The target is the bacterial HTH-type transcriptional regulator MgrA.

Target sequence: MADHKTLRLDDQLCFALYAATNAVTRAYRPLLADLDLTYPQYLVMLVLWQDGRSTSRAIADRLHLSANAISPLLERLERGGLILRQRDQADRRVVHIDLTEHGRALQSLAYDAQQAVECRTGLALDELERLRDELVALAMRMGGNAVSCP

Starting minibinder sequence: SNPNMREEILDLAKILINEAADNPKLKELKEKYEKSLNDPNLTPREKAQALIEFFLEVGSITGMQGNYGFQLAELLDEAADDKEVLEKVIKIIQ

Backbone model:
Amino acid sequence: MADHKTLRLDDQLCFALYAATNAVTRAYRPLLADLDLTYPQYLVMLVLWQDGRSTSRAIADRLHLSANAISPLLERLERGGLILRQRDQADRRVVHIDLTEHGRALQSLAYDAQQAVECRTGLALDELERLRDELVALAMRMGGNAVSCP
Amino acid sequence: SNPNMREEILDLAKILINEAADNPKLKELKEKYEKSLNDPNLTPREKAQALIEFFLEVGSITGMQGNYGFQLAELLDEAADDKEVLEKVIKIIQ
Repeated sequence: MADHKTLRLDDQLCFALYAATNAVTRAYRPLLADLDLTYPQYLVMLVLWQDGRSTSRAIADRLHLSANAISPLLERLERGGLILRQRDQADRRVVHIDLTEHGRALQSLAYDAQQAVECRTGLALDELERLRDELVALAMRMGGNAVSCP
Repeated sequence: SNPNMREEILDLAKILINEAADNPKLKELKEKYEKSLNDPNLTPREKAQALIEFFLEVGSITGMQGNYGFQLAELLDEAADDKEVLEKVIKIIQ
């Protein structure tokens, strides 16, 4: 009785997420390389393009990383002339991050890269938006309080 | 490997190590792999394989294996003959 359960790789949500994440990231890499960005650096830039001036802690929280984990990314982006870092006068632990003019200008080129990757998905815009919304909702459910199985 | 791939390998390695910095299992993992990573008789590909295993375990203890862990493993496999980047990654672990 208990041995009639079937566990198939093709049925696993976790494997589907793993495969999709790797395929999408792989598609971004050559396009971002033309912009002199790595994928983690691109994620930092996405936060800044969307939210504007931010603290290093806010950027890290948006990316689900610790502030220590993003510090080397911020350092590299500053050396590349894309961001400026400014320590808060009242609290030395707070670091403010702003885009430079070069960092702001890069957004339009990065948009072209993002559009090229979206094209490779083969999804219509509404299909892509539904998929994205379902993945966001899943992430929120998995990160929240324990829930009963349906 | 090309310069952008090398930079991304270093970015991912630093992210994983810094996320794990306060986890006591990180020291344990560093000790587990130290002999392999410092063995002058290993080929670059054999060192790359040891690094892949190490970072998959770091990914596991940080909850990042399905994201950064597997991404780094893929790039290390592609760069397995690149002694320069492998040596830089080993220094990051140390």

All structures and binding effects described here are computed, not measured.

## Candidate 1

True or false: with E to Q at position 7, E to T at 8 and F to L at 70, the binder is predicted to hold MgrA less well than the starting design.

Prediction: True, much less well. In the starting design, E7 and E8 on binder helix 1 form salt bridges with target R76 and R29, while F70 on helix 4 rests against target Y18. The candidate has no reliable modelled pose. Removing two charge pairs may be responsible, but the smaller side chain at 70 could also contribute.

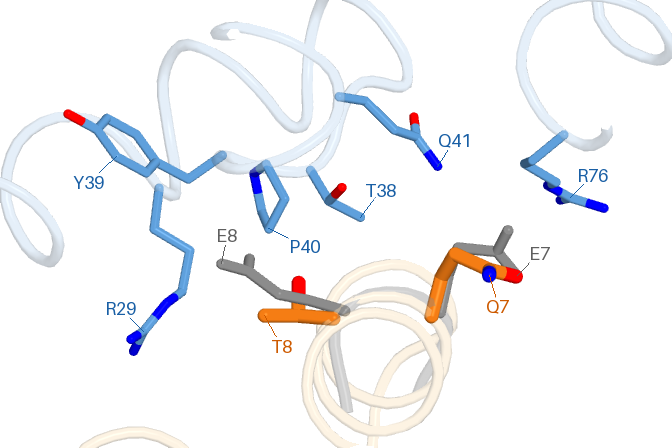
E to Q at 7 and E to T at 8 near target R29, T38 and R76, with old side chains gray, new ones orange and target residues blue. Here and below, any dashes link polar atoms that lie close in one sampled model; the text follows the consensus of the predictions, so the two can differ.

## Candidate 2

Suppose only improvements are worth making. Do N to L at position 4, K to V at 14 and E to I at 19 qualify?

Prediction: They don't; binding falls sharply, and no dependable complex emerges. All three sit on binder helix 1. N4 normally hydrogen-bonds to the backbone of target L37, K14 lies against target P72, and E19 hydrogen-bonds to target S66. Hydrocarbon side chains cannot make such bonds, which may explain the loss.

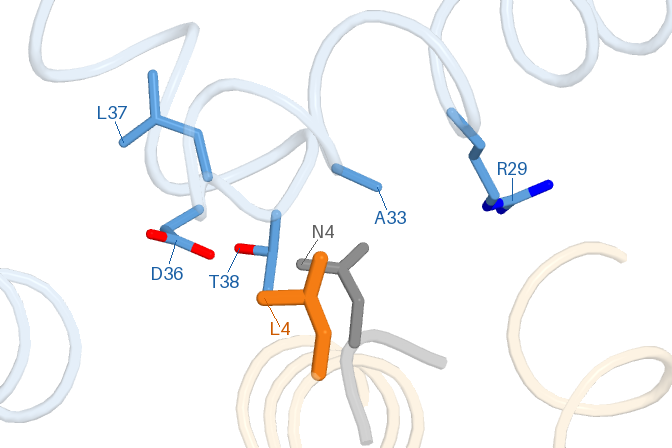
N to L at 4 beside target A33, D36 and L37.

## Candidate 3

Is binding better after N to Q at position 4, D to Y at 11 and E to D at 74, or not?

Prediction: It is far worse, with no trustworthy pose. In the running best, binder D11 hydrogen-bonds to target T38 and Q41, in a spot that may not fit a bulky ring. Binder E74, on helix 4, bridges target R26 and R29, and a shorter acid might not reach both. Lengthening residue 4 could also disturb its bond to the target backbone.

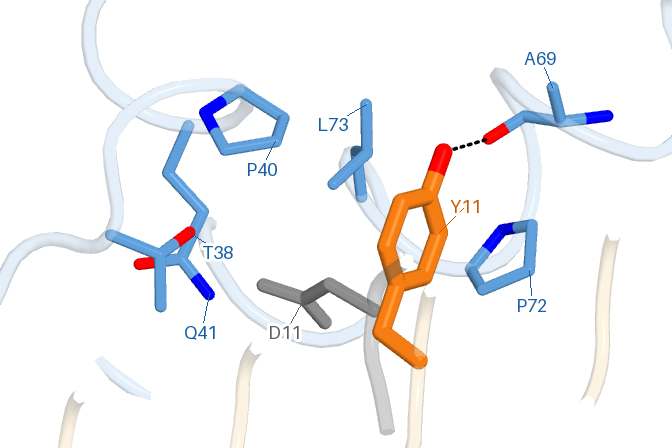
D to Y at 11 among target T38, P40, Q41 and L73.

## Candidate 4

True or false: relative to the running best, N to L at position 18, E to M at 19 and Y to R at 68 would favor binding.

Prediction: False; they would disfavor it. Binder L18 keeps contact with target N68 and A69 and adds P72, but loses the hydrogen bond to the N68 backbone. Binder M19 still lies against target S66 without bonding to it. On helix 4, binder R68 only grazes target L65, where the tyrosine packed. The added hydrophobic contact apparently cannot repay these losses.

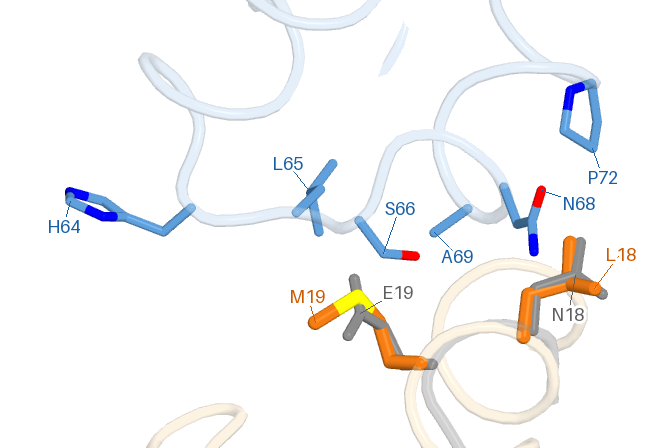
N to L at 18 and E to M at 19 near target L65, S66, N68 and A69.

## Candidate 5

After E to Q at position 8, D to E at 11 and E to Y at 19, does binding go down?

Prediction: Yes, steeply, and the binder cannot be placed with confidence. Binder Q8 lacks the charge that paired with target R29, and Y19 replaces the acid bonded to target S66. Binder E11 keeps its charge but may be too long for target T38 and Q41. Their separate costs are unknown.

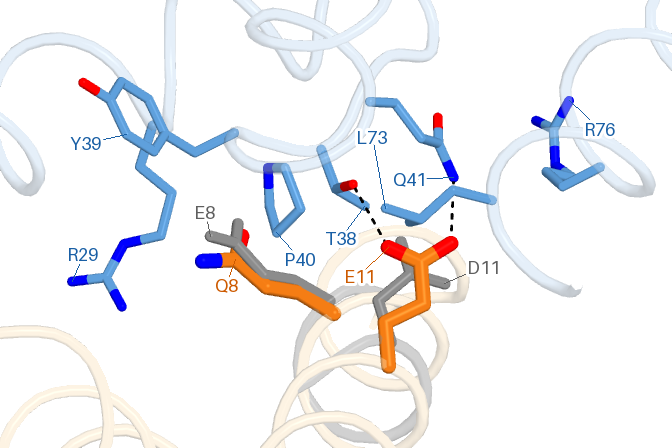
E to Q at 8 and D to E at 11 near target R29, T38 and Q41.

## Candidate 6

Will the target be bound less tightly after I to W at position 15 and E to S at 19?

Prediction: Yes, far less tightly, with no convincing pose. Binder I15, on helix 1, normally rests on target P40, where tryptophan may be too large. Serine at 19 is polar but probably too short to reproduce glutamate's bonds to target S66.

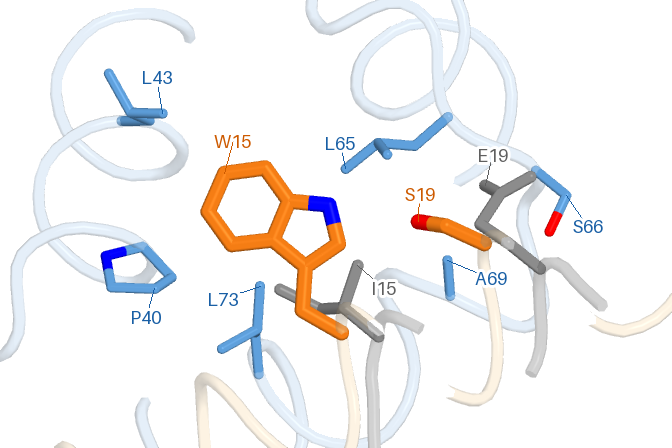
I to W at 15 and E to S at 19 near target P40, S66 and L73.

## Candidate 7

True or false: with I to V at position 15 and E to L at 19, the binder no longer matches the running best.

Prediction: True, it binds less well. Binder V15 contacts target A69 and L73 instead of P40. Binder L19 retains only target A69, giving up L65 and the bonds to S66. Binder N18 gains a backbone hydrogen bond with target N68, seemingly too little to compensate.

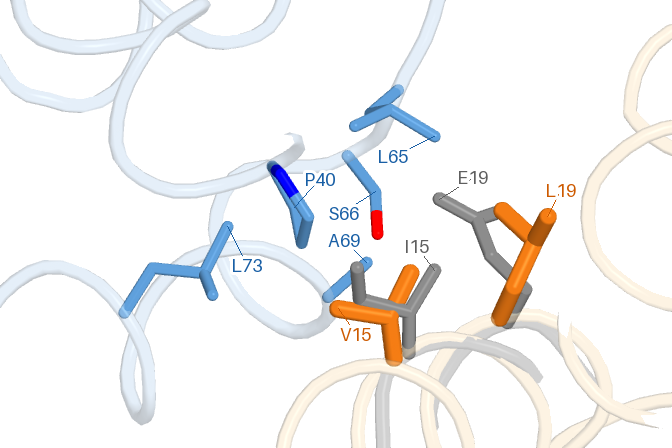
I to V at 15 and E to L at 19 near target P40, S66, A69 and L73.

## Candidate 8

The budget covers only improved binders. Do K to D at position 14, Q to G at 65 and G to Q at 66 make the cut?

Prediction: They do; binding rises greatly, and this becomes the running best. Binder D14 keeps the contact with target P72 and adds a salt bridge to target R76, which lysine would tend to repel. Binder D11 also pairs with R76, while binder E7 stops doing so. Binder N18 loses its hydrogen bond, and binder M64 shifts from target L65 to H64.

The charge reversal is the likeliest cause. The new residues at 65 and 66, on helix 4, make no lasting target contact, though an indirect contribution remains possible.

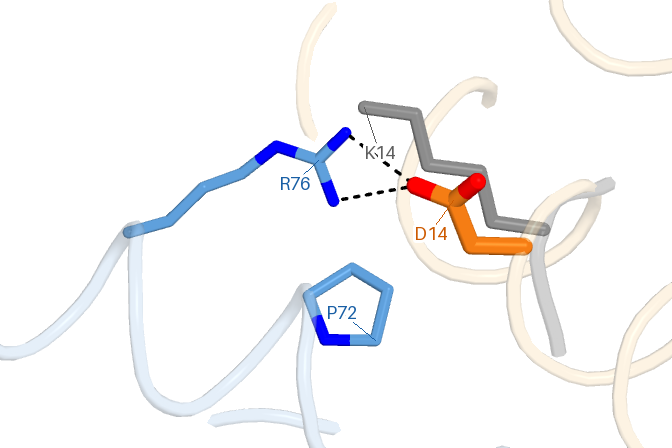
K to D at 14 beside target P72 and R76.

## Candidate 9

Do L to I at position 29 and T to S at 43 improve binding, or not?

Prediction: They don't; it stays about the same. Binder position 29 lies in helix 2 and position 43 in a loop, and neither has steady contact with MgrA before or after these conservative edits. The running best stands.

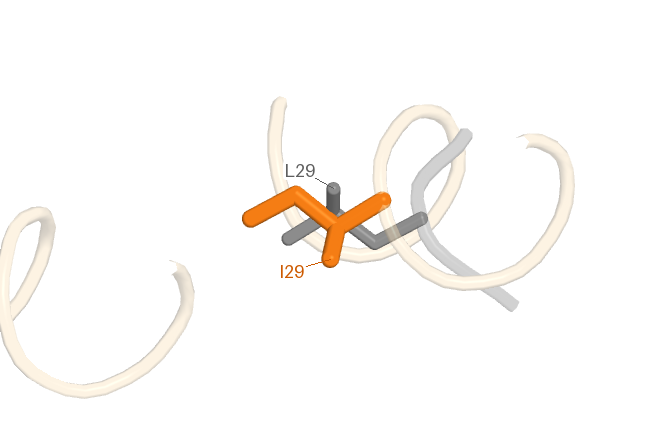
L to I at 29, with no target residue close enough to draw.

## Candidate 10

True or false: E to L at position 19 and Q to H at 71 would favor binding over the running best.

Prediction: False; they would strongly disfavor it. Binder L19 keeps contact with target L65 and A69 but loses the hydrogen bonds to the backbone and side chain of S66. On helix 4, binder Q71 only brushes the target, whereas H71 packs against target T25 and bonds to N22. Losing the S66 bonds plausibly outweighs this, although histidine may carry its own cost.

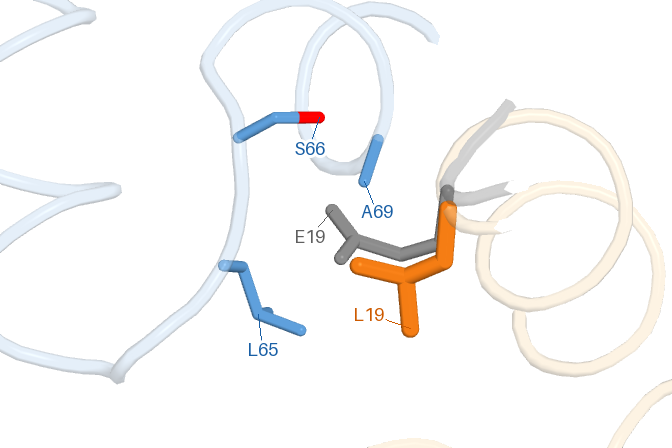
E to L at 19 beside target L65, S66 and A69.

## Candidate 11

Does binding drop after A to I at position 21 and N to Q at 67?

Prediction: No, it goes up, and both edits join the running best. Neither original residue has steady target contact. Binder I21, on helix 1, now grazes target N68, and binder Q67, on helix 4, grazes target T21. Such faint contacts do not clearly explain the gain.

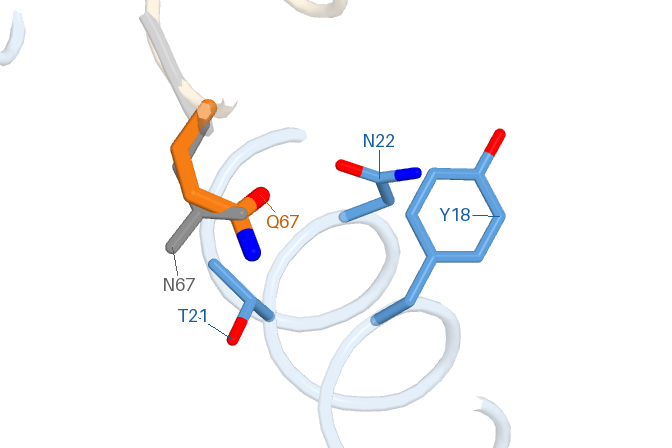
N to Q at 67 near target Y18, T21 and N22.

## Candidate 12

Will MgrA be held less tightly after D to S at position 11 and N to H at 18?

Prediction: Yes, much less tightly, and no reliable pose remains. In the running best, binder D11 bonds to target T38 and Q41, pairs with R76 and packs against P40 and L73. Serine lacks its charge and reach. Histidine at 18 may also crowd target N68 and A69.

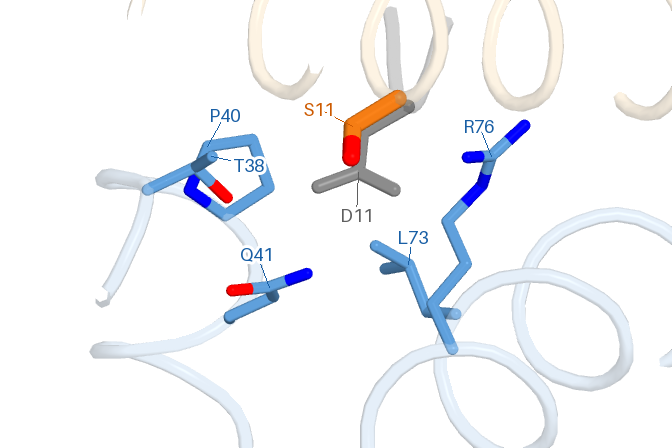
D to S at 11 among target T38, Q41 and R76.

## Candidate 13

True or false: with D to N at position 14, Y to Q at 68 and F to Y at 70, the binder falls short of the running best.

Prediction: True, it binds less well. Binder N14 still touches target P72 but loses the salt bridge to R76, which binder E7 regains. Binder Q68 makes only glancing contact with target L65, while binder Y70 stays against target Y18. The result fits a preference for an acid at 14 and a ring at 68, without separating them.

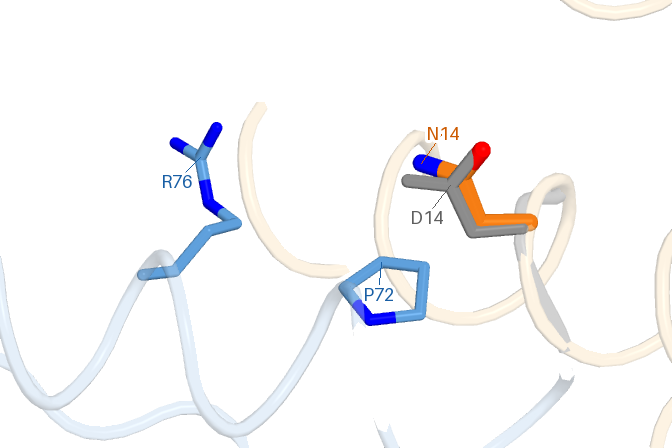
D to N at 14 beside target P72 and R76.

## Candidate 14

If only stronger binders go forward, do E to N at position 8, F to W at 70 and Q to D at 71 earn a place?

Prediction: They don't; binding falls a long way. Binder N8 bonds to the backbone of target Y39 but loses contact with P40 and the salt bridge to R29. Binder D71 now pairs with R29, W70 stays against target Y18, and binder E74 no longer packs on target R26. A charge supplied from helix 4 apparently does not replace E8.

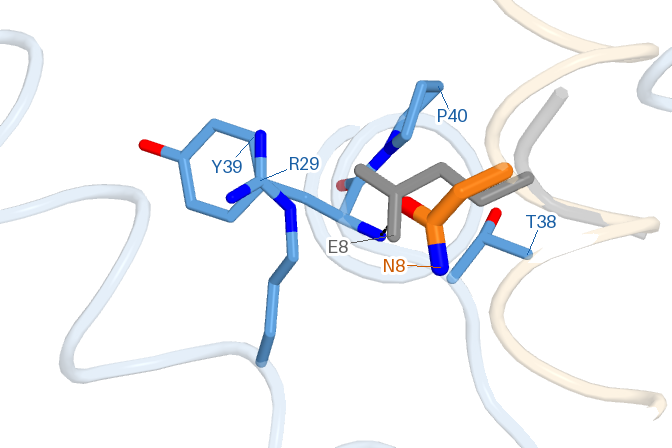
E to N at 8 near target R29, T38, Y39 and P40.

## Candidate 15

Is binding any better after N to E at position 18 and Q to H at 71?

Prediction: No, it is far worse. Binder E18 keeps asparagine's contacts with target N68 and A69, adding a charge without a partner. Binder H71 packs against target T25, while binder E8 loses its contact and salt bridge with target R29. That indirect loss may be what costs most.

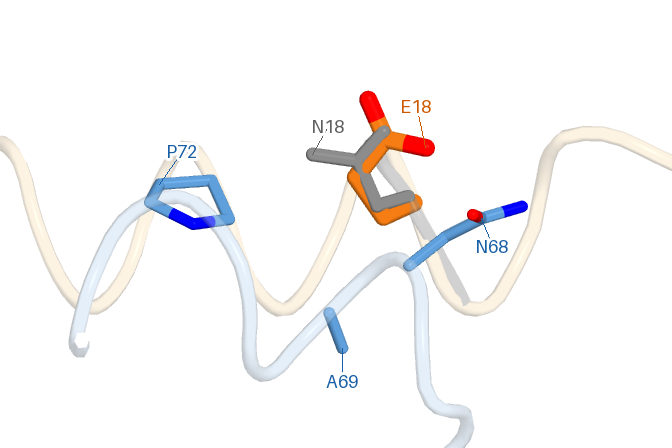
N to E at 18 beside target N68, A69 and P72.

## What MgrA wants from a binder

Candidate 11 is the best overall, with a confidently modelled interface and far better predicted binding than the start. It carries K to D at 14, A to I at 21, Q to G at 65, G to Q at 66 and N to Q at 67.

Final sequence: SNPNMREEILDLADILINEAIDNPKLKELKEKYEKSLNDPNLTPREKAQALIEFFLEVGSITGMGQQYGFQLAELLDEAADDKEVLEKVIKIIQ

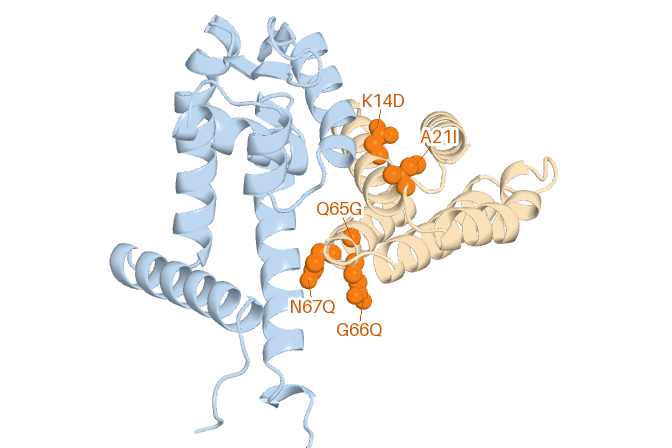
The final complex, with the target pale blue, the binder pale orange and side chains that differ from the start as orange spheres.

The predictions favor acids facing the target's arginines: binder D11 and D14 at R76, E8 at R29, and E74 at R26 and R29. They also favor precise hydrogen bonding, from binder N4 to target L37, E7 and D11 to Q41, D11 to T38, and E19 to S66. Nonpolar packing completes the interface, with binder L12 and I15 on target P40, Y68 on L65, F70 on Y18, and L75 along R29.

The predictions argue against a positive charge at binder position 14, neutral residues at 8, a resized side chain at 11 or 15, and histidine at 71. Every candidate that replaces binder N18 or E19 also fares worse. Because edits always come in groups, these preferences are inferences, best supported at positions 8, 11, 18 and 19, where several different replacements accompany a predicted loss.